Our target is an HTH domain-containing protein from Nocardia.

Here is its sequence: MPRGIPRHVKGERVRIALVDARPNGLSAKRLADVTGLSPSQVRDGLVEIREESALAHGEPLVWSRANGYQLSEDPDAVRTYTGAIANAIHKRLIRLLKGTVLPFARMLPGGPWVDNAIAQLNAAIASLQMAIDITSATSAGAAQRSPTAKVAH

And here is the starting design, an 88-residue minibinder: GGSASSDFDEFFREQAKLFKSPRDRREFIRLARQFQRLMRQLQRALERRRRSGSDADAAAIASILIELYEVLSQLDRVFPKLLRSVGS

Predicted starting complex, target first:
Amino acid sequence: MPRGIPRHVKGERVRIALVDARPNGLSAKRLADVTGLSPSQVRDGLVEIREESALAHGEPLVWSRANGYQLSEDPDAVRTYTGAIANAIHKRLIRLLKGTVLPFARMLPGGPWVDNAIAQLNAAIASLQMAIDITSATSAGAAQRSPTAKVAH
Amino acid sequence: GGSASSDFDEFFREQAKLFKSPRDRREFIRLARQFQRLMRQLQRALERRRRSGSDADAAAIASILIELYEVLSQLDRVFPKLLRSVGS
Repeated sequence: MPRGIPRHVKGERVRIALVDARPNGLSAKRLADVTGLSPSQVRDGLVEIREESALAHGEPLVWSRANGYQLSEDPDAVRTYTGAIANAIHKRLIRLLKGTVLPFARMLPGGPWVDNAIAQLNAAIASLQMAIDITSATSAGAAQRSPTAKVAH
Repeated sequence: GGSASSDFDEFFREQAKLFKSPRDRREFIRLARQFQRLMRQLQRALERRRRSGSDADAAAIASILIELYEVLSQLDRVFPKLLRSVGS
């Protein structure tokens, strides 16, 4: 019966709906209504946009509570959204290190692979800090350009 | 870091041995390898962004970060099973 709509078709339908809605955004529910896709198909389309279409067009998918999903051409909105995601990952890595990996290391005999895992996780945390520094809307974008309205997470 | 079998790969294989369920072991290895791959992609994308300043590179970084967030969420679900396997 249904073959499953290819992800790129779902993505294109969602993208067109977001382009047509400009300058407004759309909630996931409104996207389902407008595209005729199910909620899970809308989610697949949003994933496709994030992974392929945003890169190809330079128009990242952003989200805010006030506007829902939007395709943004504003570099400061891109940095703000990317910075928020990077910060969430950074916090989660720190929780993983402190709440799981370090207690786990205390429960096992010390060994080179335990020490290596801690070192690798700290290196990942440092990489995420660099991503935050590079993509944060509060430090790089604001310093070089006139202020613009921020896009919420 | 070394090349060939990376330190992350060796660490994750040793941790996977602690899972009682073969299914959980395979899932942990899959997620751990995905995390490692995404971290390498992120590091390369960050270096490209520093050199180019391109907004296309910013979109690539955002895509990688979204996938990392999803992988970490799945690891959070699997990792407590590992901790319980070793004991409390």

Every structure and binding outcome you will see is a computed prediction, with no experiment behind it.

Our first mutant grafts Gln15→Ile and Phe35→Met onto the starting design, and its predicted grip on the target is about the same. In binder helix 1, Ile15 keeps the glutamine's contact with target Phe104 but lets go of Trp113. In helix 2, position 35 trades target Leu93 for Leu96, one greasy partner for another. The starting design remains our reference, the best design so far and the one we build on.

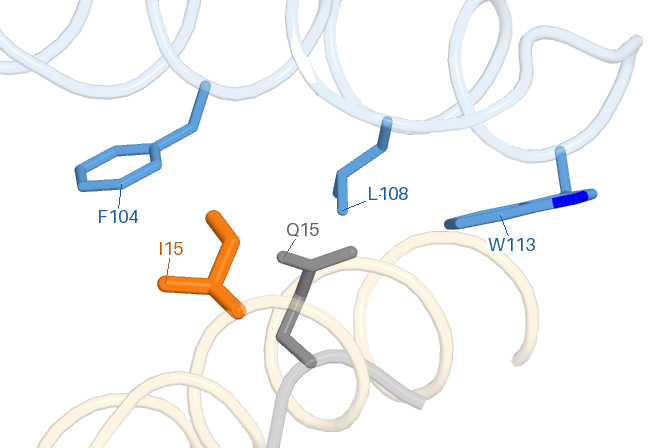
Gln15→Ile beside target Phe104, Leu108 and Trp113, with the old side chain gray, the new one orange and target residues blue. Throughout, dashed lines are the polar contacts of just the one model drawn; some don't hold up in repeat predictions, and the text doesn't count them.

The mutant with Leu42→Tyr and Leu82→Glu is expected to bind more weakly than the reference. Leu42, in helix 2, only grazes target Leu128, while Leu82, in helix 3, rests on target Phe104. The mutant cannot be placed reliably, so we have no new contacts to read. A charge against that aromatic ring could be costly, but we cannot separate the substitutions, and we keep neither.

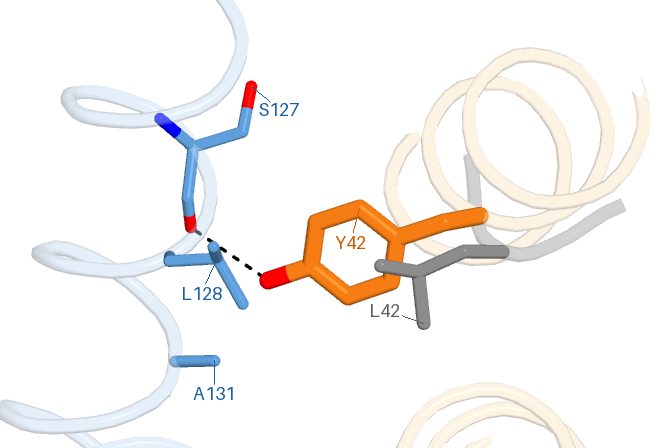
Leu42→Tyr near target Ser127, Leu128 and Ala131.

For Ala56→Ser, predicted binding stays roughly where it was. Neither side chain at this helix 3 position holds a lasting contact with the target, which may be why the extra hydroxyl matters so little. The reference stays.

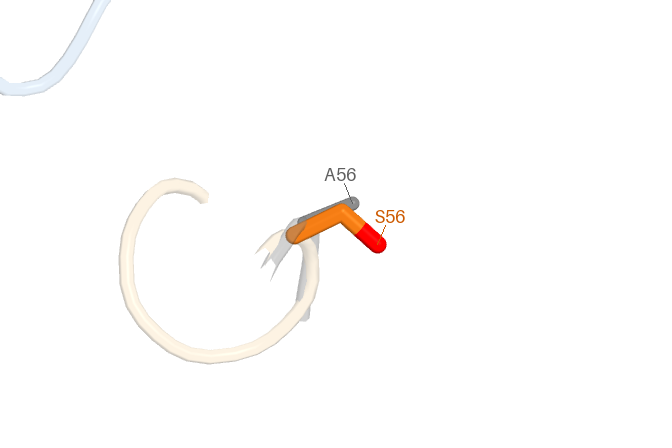
Ala56→Ser, with the old binder laid onto the new pose and no target residue close enough to draw.

Grafting Leu68→Lys and Leu83→Ile onto the reference loosens its predicted grip. Both sit in helix 3, where Leu68 brushes target Ile89 and Leu83 leans on target Phe104. No trustworthy pose emerges for the mutant. Lysine may be unwelcome in such hydrophobic surroundings, although that is a guess, and both substitutions are dropped.

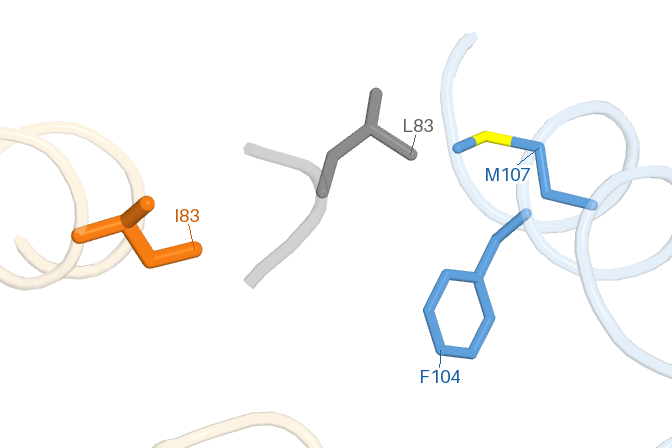
Leu83→Ile near target Phe104 and Met107, with the mutant laid onto the earlier design's pose.

The Ile66→Asn mutant is expected to bind more strongly than the reference. The isoleucine, in helix 3, lies against target Arg50 and Ile85. Asparagine keeps the arginine contact, gives up Ile85 and forms a hydrogen bond to target Tyr81. Over in helix 1, binder Asp7 also gains a hydrogen bond to target Asn116. The likely lesson is that a small amide can outdo a hydrophobic group when a polar partner is within reach. Asn66 joins the reference.

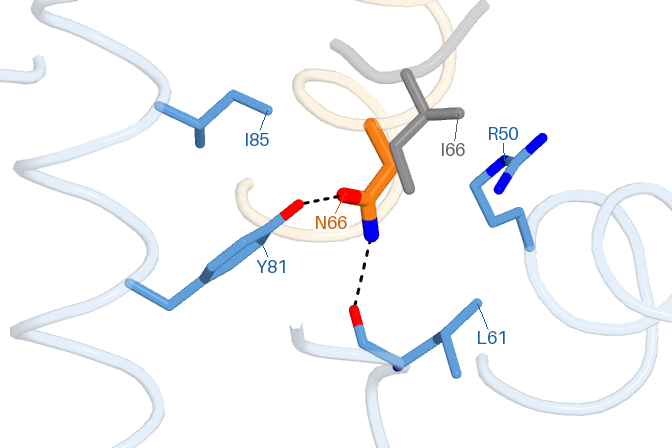
Ile66→Asn among target Arg50, Leu61, Tyr81 and Ile85.

For Asp76→Glu, modelled binding persists essentially unchanged. This helix 3 aspartate already makes a salt bridge with target Arg92. The longer glutamate preserves it and adds some packing against the arginine, so charge seems to matter more than reach. We stay with Asp76.

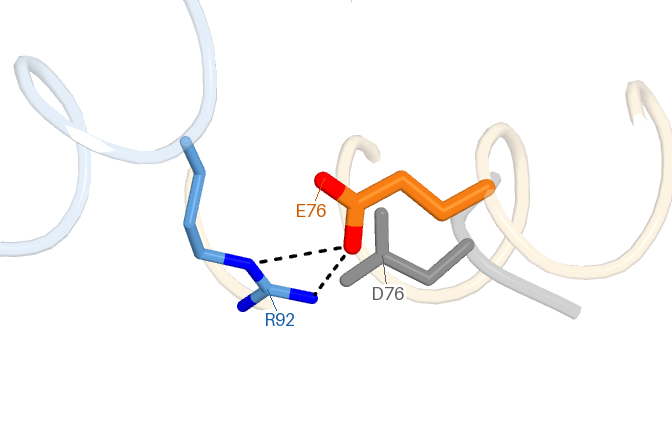
Asp76→Glu beside target Arg92.

Putting Gln34→Lys and Leu42→Phe into helix 2 improves the predicted grip. Gln34 has no regular partner on the target, whereas Lys34 forms a salt bridge with target Glu51. Leu42 touches target Leu128, and the broader phenylalanine spreads across Ser127, Leu128 and Ala131. Charge pairing, fuller packing or both could be responsible. Notice that a ring does fit at position 42, so the earlier tyrosine mutant may have suffered from its hydroxyl or from the accompanying Glu82. Both substitutions enter the reference.

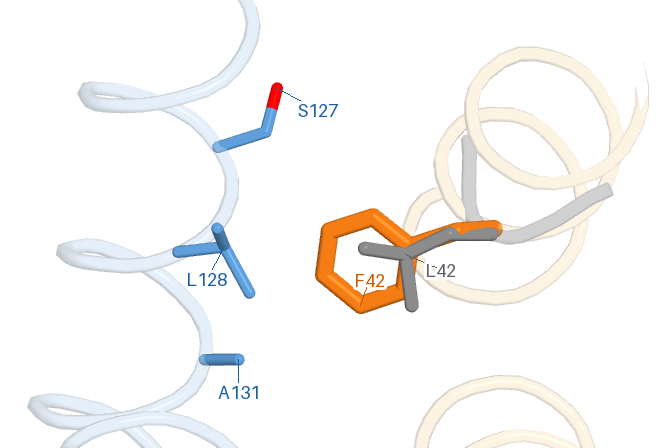
Leu42→Phe alongside target Ser127, Leu128 and Ala131.

The Tyr69→His mutant is predicted to show weaker binding than the reference. Either ring, projecting from helix 3, contacts target Ile85 and Ile89, but the smaller, more polar histidine presumably covers them less well. Next door, binder Glu70 also loses its salt bridge to target Arg50. We retain the tyrosine.

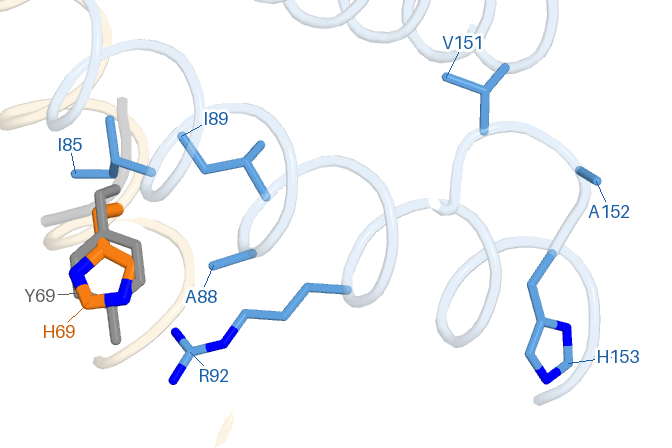
Tyr69→His with nearby target residues, including Ile85, Ala88, Ile89 and Arg92.

With Ala62→Ile and Leu68→Phe, both in helix 3, computed binding deteriorates sharply. Ala62 touches target Pro60, and isoleucine reaches Val78 and Tyr81 as well. Phe68 turns a glancing contact with target Ile89 into real packing. Those gains hardly explain the result. Elsewhere, though, binder Glu67 ends up near the like-charged target Glu51, and helix 1 loses contacts with target Trp113 and Gln120. Perhaps the added bulk shifts the whole binder. Neither substitution is kept.

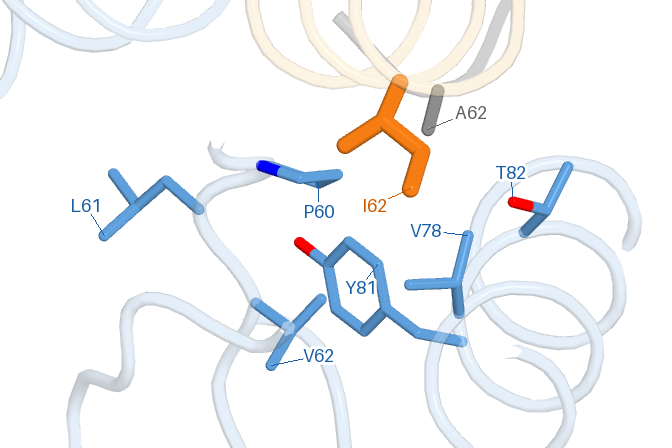
Ala62→Ile amid target residues including Pro60, Val78, Tyr81 and Thr82.

Introducing Ala60→Gln and Ala62→Ser loosens the reference's modelled grip. Binder position 60 loses its faint touch on target Leu55. Ser62 leaves target Pro60 and merely skims Tyr81 and Thr82. A hydroxyl may be a poor replacement for a methyl group against the proline ring, though the glutamine could contribute too. Both alanines stay.

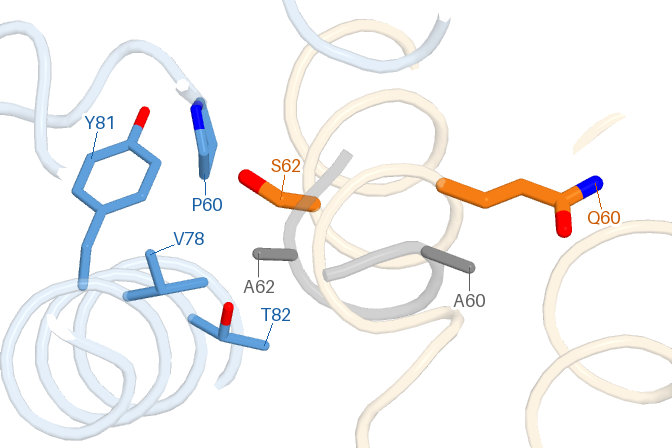
Ala62→Ser and Ala60→Gln, with target Pro60, Val78, Tyr81 and Thr82.

The mutant combining Asp7→Ala and Asn66→His is expected to bind far more weakly. Ala7 still touches target Asn116, but loses the hydrogen bond to it and the contact with Trp113. In the current reference, Asn66 hydrogen-bonds to both target Tyr81 and the backbone of Leu61. Histidine keeps only the Tyr81 bond and moves its packing from target Arg50 and Tyr81 to Ile85. Either loss of polar anchoring might matter, and we discard the pair.

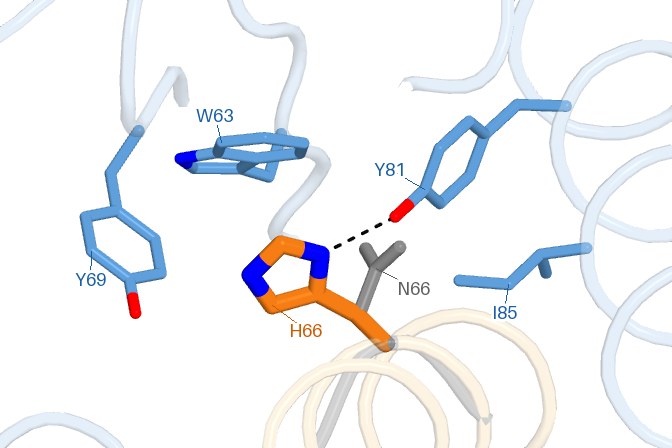
Asn66→His near target Trp63, Tyr69, Tyr81 and Ile85, with the old binder laid onto the new pose.

For Phe8→Leu with Leu83→Tyr, predicted binding improves greatly. In helix 1, Leu8 keeps the phenylalanine's contacts with target Ala117 and Gln120, and its backbone now hydrogen-bonds to Gln120. Nearby, binder Phe11 gains target Ala105 and Leu108, as though the smaller neighbor lets the helix settle. In helix 3, Leu83 scarcely reaches target Thr100, whereas tyrosine lies against it and hydrogen-bonds to the backbone of Gly99. We cannot divide the credit, and both go into the reference.

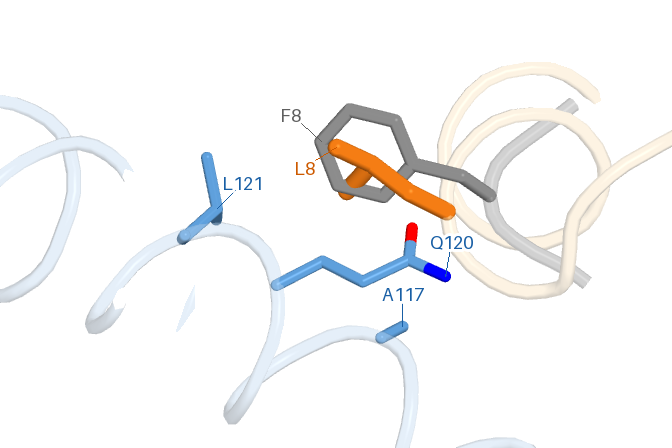
Phe8→Leu beside target Ala117, Gln120 and Leu121.

Grafting Asp7→Ala and Ala62→Leu onto this reference loosens its predicted grip. Position 7 again gives up target Trp113 and the hydrogen bond to Asn116. Leu62 adds target Tyr81 and Thr82 to its Pro60 contact, but binder Asn66 loses its packing on Tyr81 and its bond to the target's Leu61 backbone. The leucine may be crowding that asparagine out. We carry neither forward.

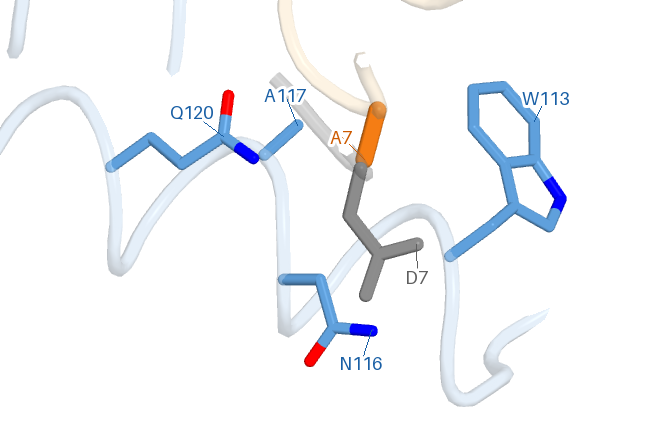
Asp7→Ala with target Trp113, Asn116, Ala117 and Gln120.

The mutant carrying Phe35→Lys and Glu67→Tyr is predicted to bind much more weakly. In the reference, Phe35 nestles against target Leu93 and Leu121, and Glu67 lies against target Glu51. The mutant has no dependable placement to inspect. Burying a charge between leucines is a plausible cause, though the bulky tyrosine may share the blame. The reference stands.

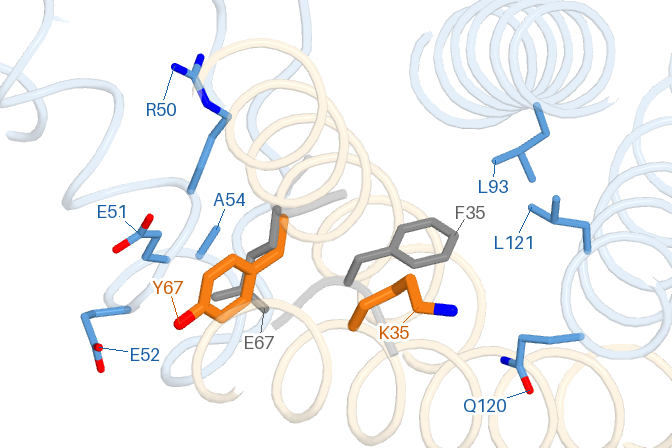
Glu67→Tyr and Phe35→Lys, with target residues including Arg50, Glu51, Leu93 and Leu121.

With Arg50→Ala and Tyr69→Gln in the binder, modelled binding deteriorates. Trimming the helix 2 arginine removes its contact with target Met130. Gln69 still meets target Ile85 and Ile89, but binder Glu70 loses its salt bridge to the target's own Arg50. That echoes the histidine at position 69 and suggests the tyrosine helps seat this stretch of helix, although the lost Met130 contact may count too. We keep neither.

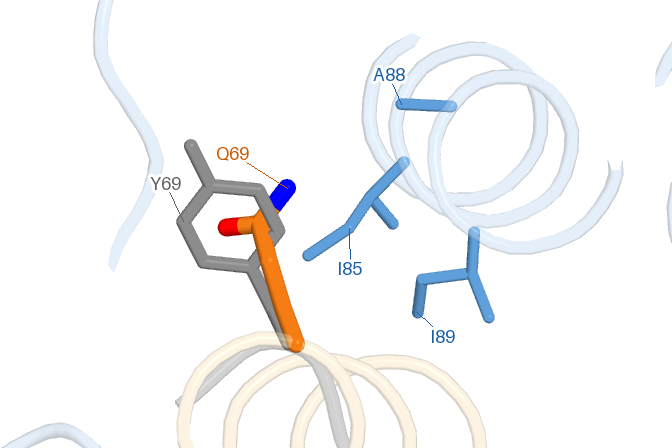
Tyr69→Gln facing target Ile85, Ala88 and Ile89.

Adding Asp7→Leu and Leu46→Lys loosens the predicted grip severely. The pose is too uncertain to interpret, so consider what is removed. Leucine cannot replace the aspartate's hydrogen bond to target Asn116. Leu46, in helix 2, covers target Ser127, Met130 and Ala131, a mostly nonpolar patch that probably offers little to a lysine's charge. Both substitutions are set aside.

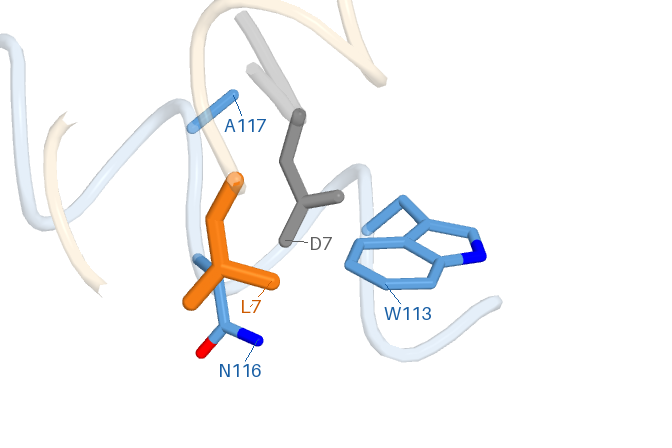
Asp7→Leu near target Trp113, Asn116 and Ala117.

The mutant with Asp7→Ala alone is expected to bind on par with the reference. Alanine still touches target Asn116, without the hydrogen bond or the contacts with Trp113 and Ala117, so those appear dispensable. This helps us reread the earlier pairs containing Ala7: suspicion falls on Leu62 and, less directly because the reference differed, on His66. With nothing gained, Asp7 remains.

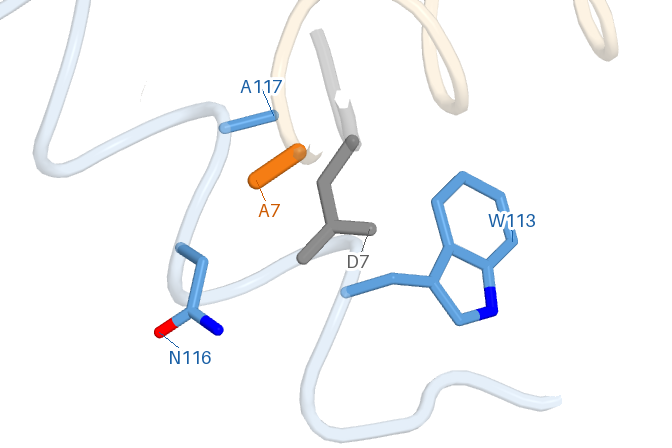
Asp7→Ala beside target Trp113, Asn116 and Ala117.

For Gln43→Arg with Glu70→Lys, binding is predicted to deteriorate. In helix 2, Arg43 touches target Ser127 but lacks the glutamine's hydrogen bond to it. In helix 3, Glu70 lies against target Val47 and pairs with target Arg50, whereas Lys70 abandons both and only brushes target Glu51. Reversing a charge beside an arginine is a likely cost, though it is not isolated here. Neither is adopted.

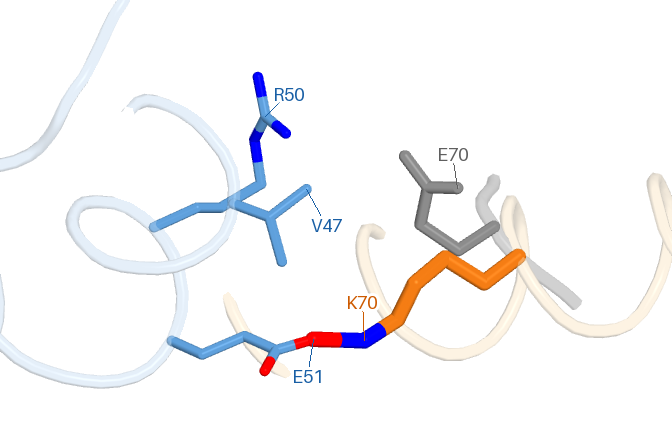
Glu70→Lys near target Val47, Arg50 and Glu51.

So the best design overall carries Phe8→Leu, Gln34→Lys, Leu42→Phe, Ile66→Asn and Leu83→Tyr. Its interface is modelled with confidence, and it is predicted to bind far better than the starting design.

Here is its sequence: GGSASSDLDEFFREQAKLFKSPRDRREFIRLARKFQRLMRQFQRALERRRRSGSDADAAAIASILNELYEVLSQLDRVFPKLYRSVGS

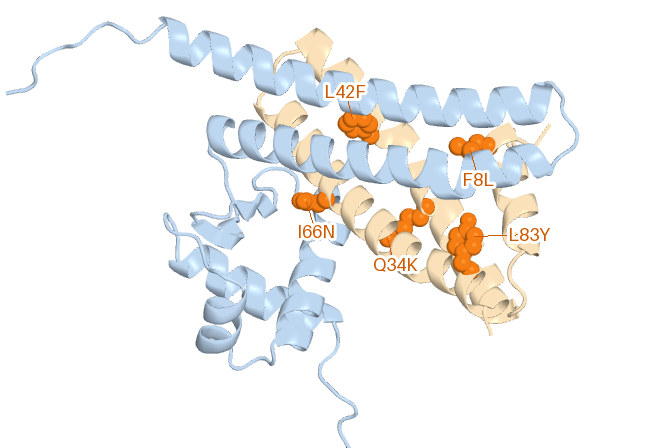
The whole final complex, with the target pale blue, the binder pale orange and side chains that differ from the start as orange spheres.

What does this target want from a binder? The predictions favor hydrophobic packing from all three helices. On helix 1, Leu8 meets target Ala117 and Gln120, while Phe11, never varied, fills the patch around target Phe104 and Trp113. On helix 2, the favored residues are large and nonpolar: Phe35 against target Leu93 and Leu121, and Phe42 and Leu46 around target Ala131. On helix 3, they are a small Ala62 against target Pro60 and a broad aromatic Tyr69 over target Ile85 and Ile89.

Around that packing, the predictions favor polar groups with specific partners. The clearest case is Asn66, whose amide reaches target Tyr81 and the Leu61 backbone. Tyr83 bonds to the target's Gly99 backbone and Lys34 pairs with target Glu51, though each arrives with a companion substitution. Acids at binder positions 70 and 76 answer target Arg50 and Arg92, and either acid serves at 76.

As for what to avoid, the predictions argue against smaller polar residues at binder position 69. From paired substitutions, and so more tentatively, they also argue against bulk or polarity at 62, histidine at 66, a positive charge at 70, and charges replacing the hydrophobic residues at 35, 46, 68 and 82. And as position 62 suggests, touching more of the target may not help if it displaces contacts the binder already has.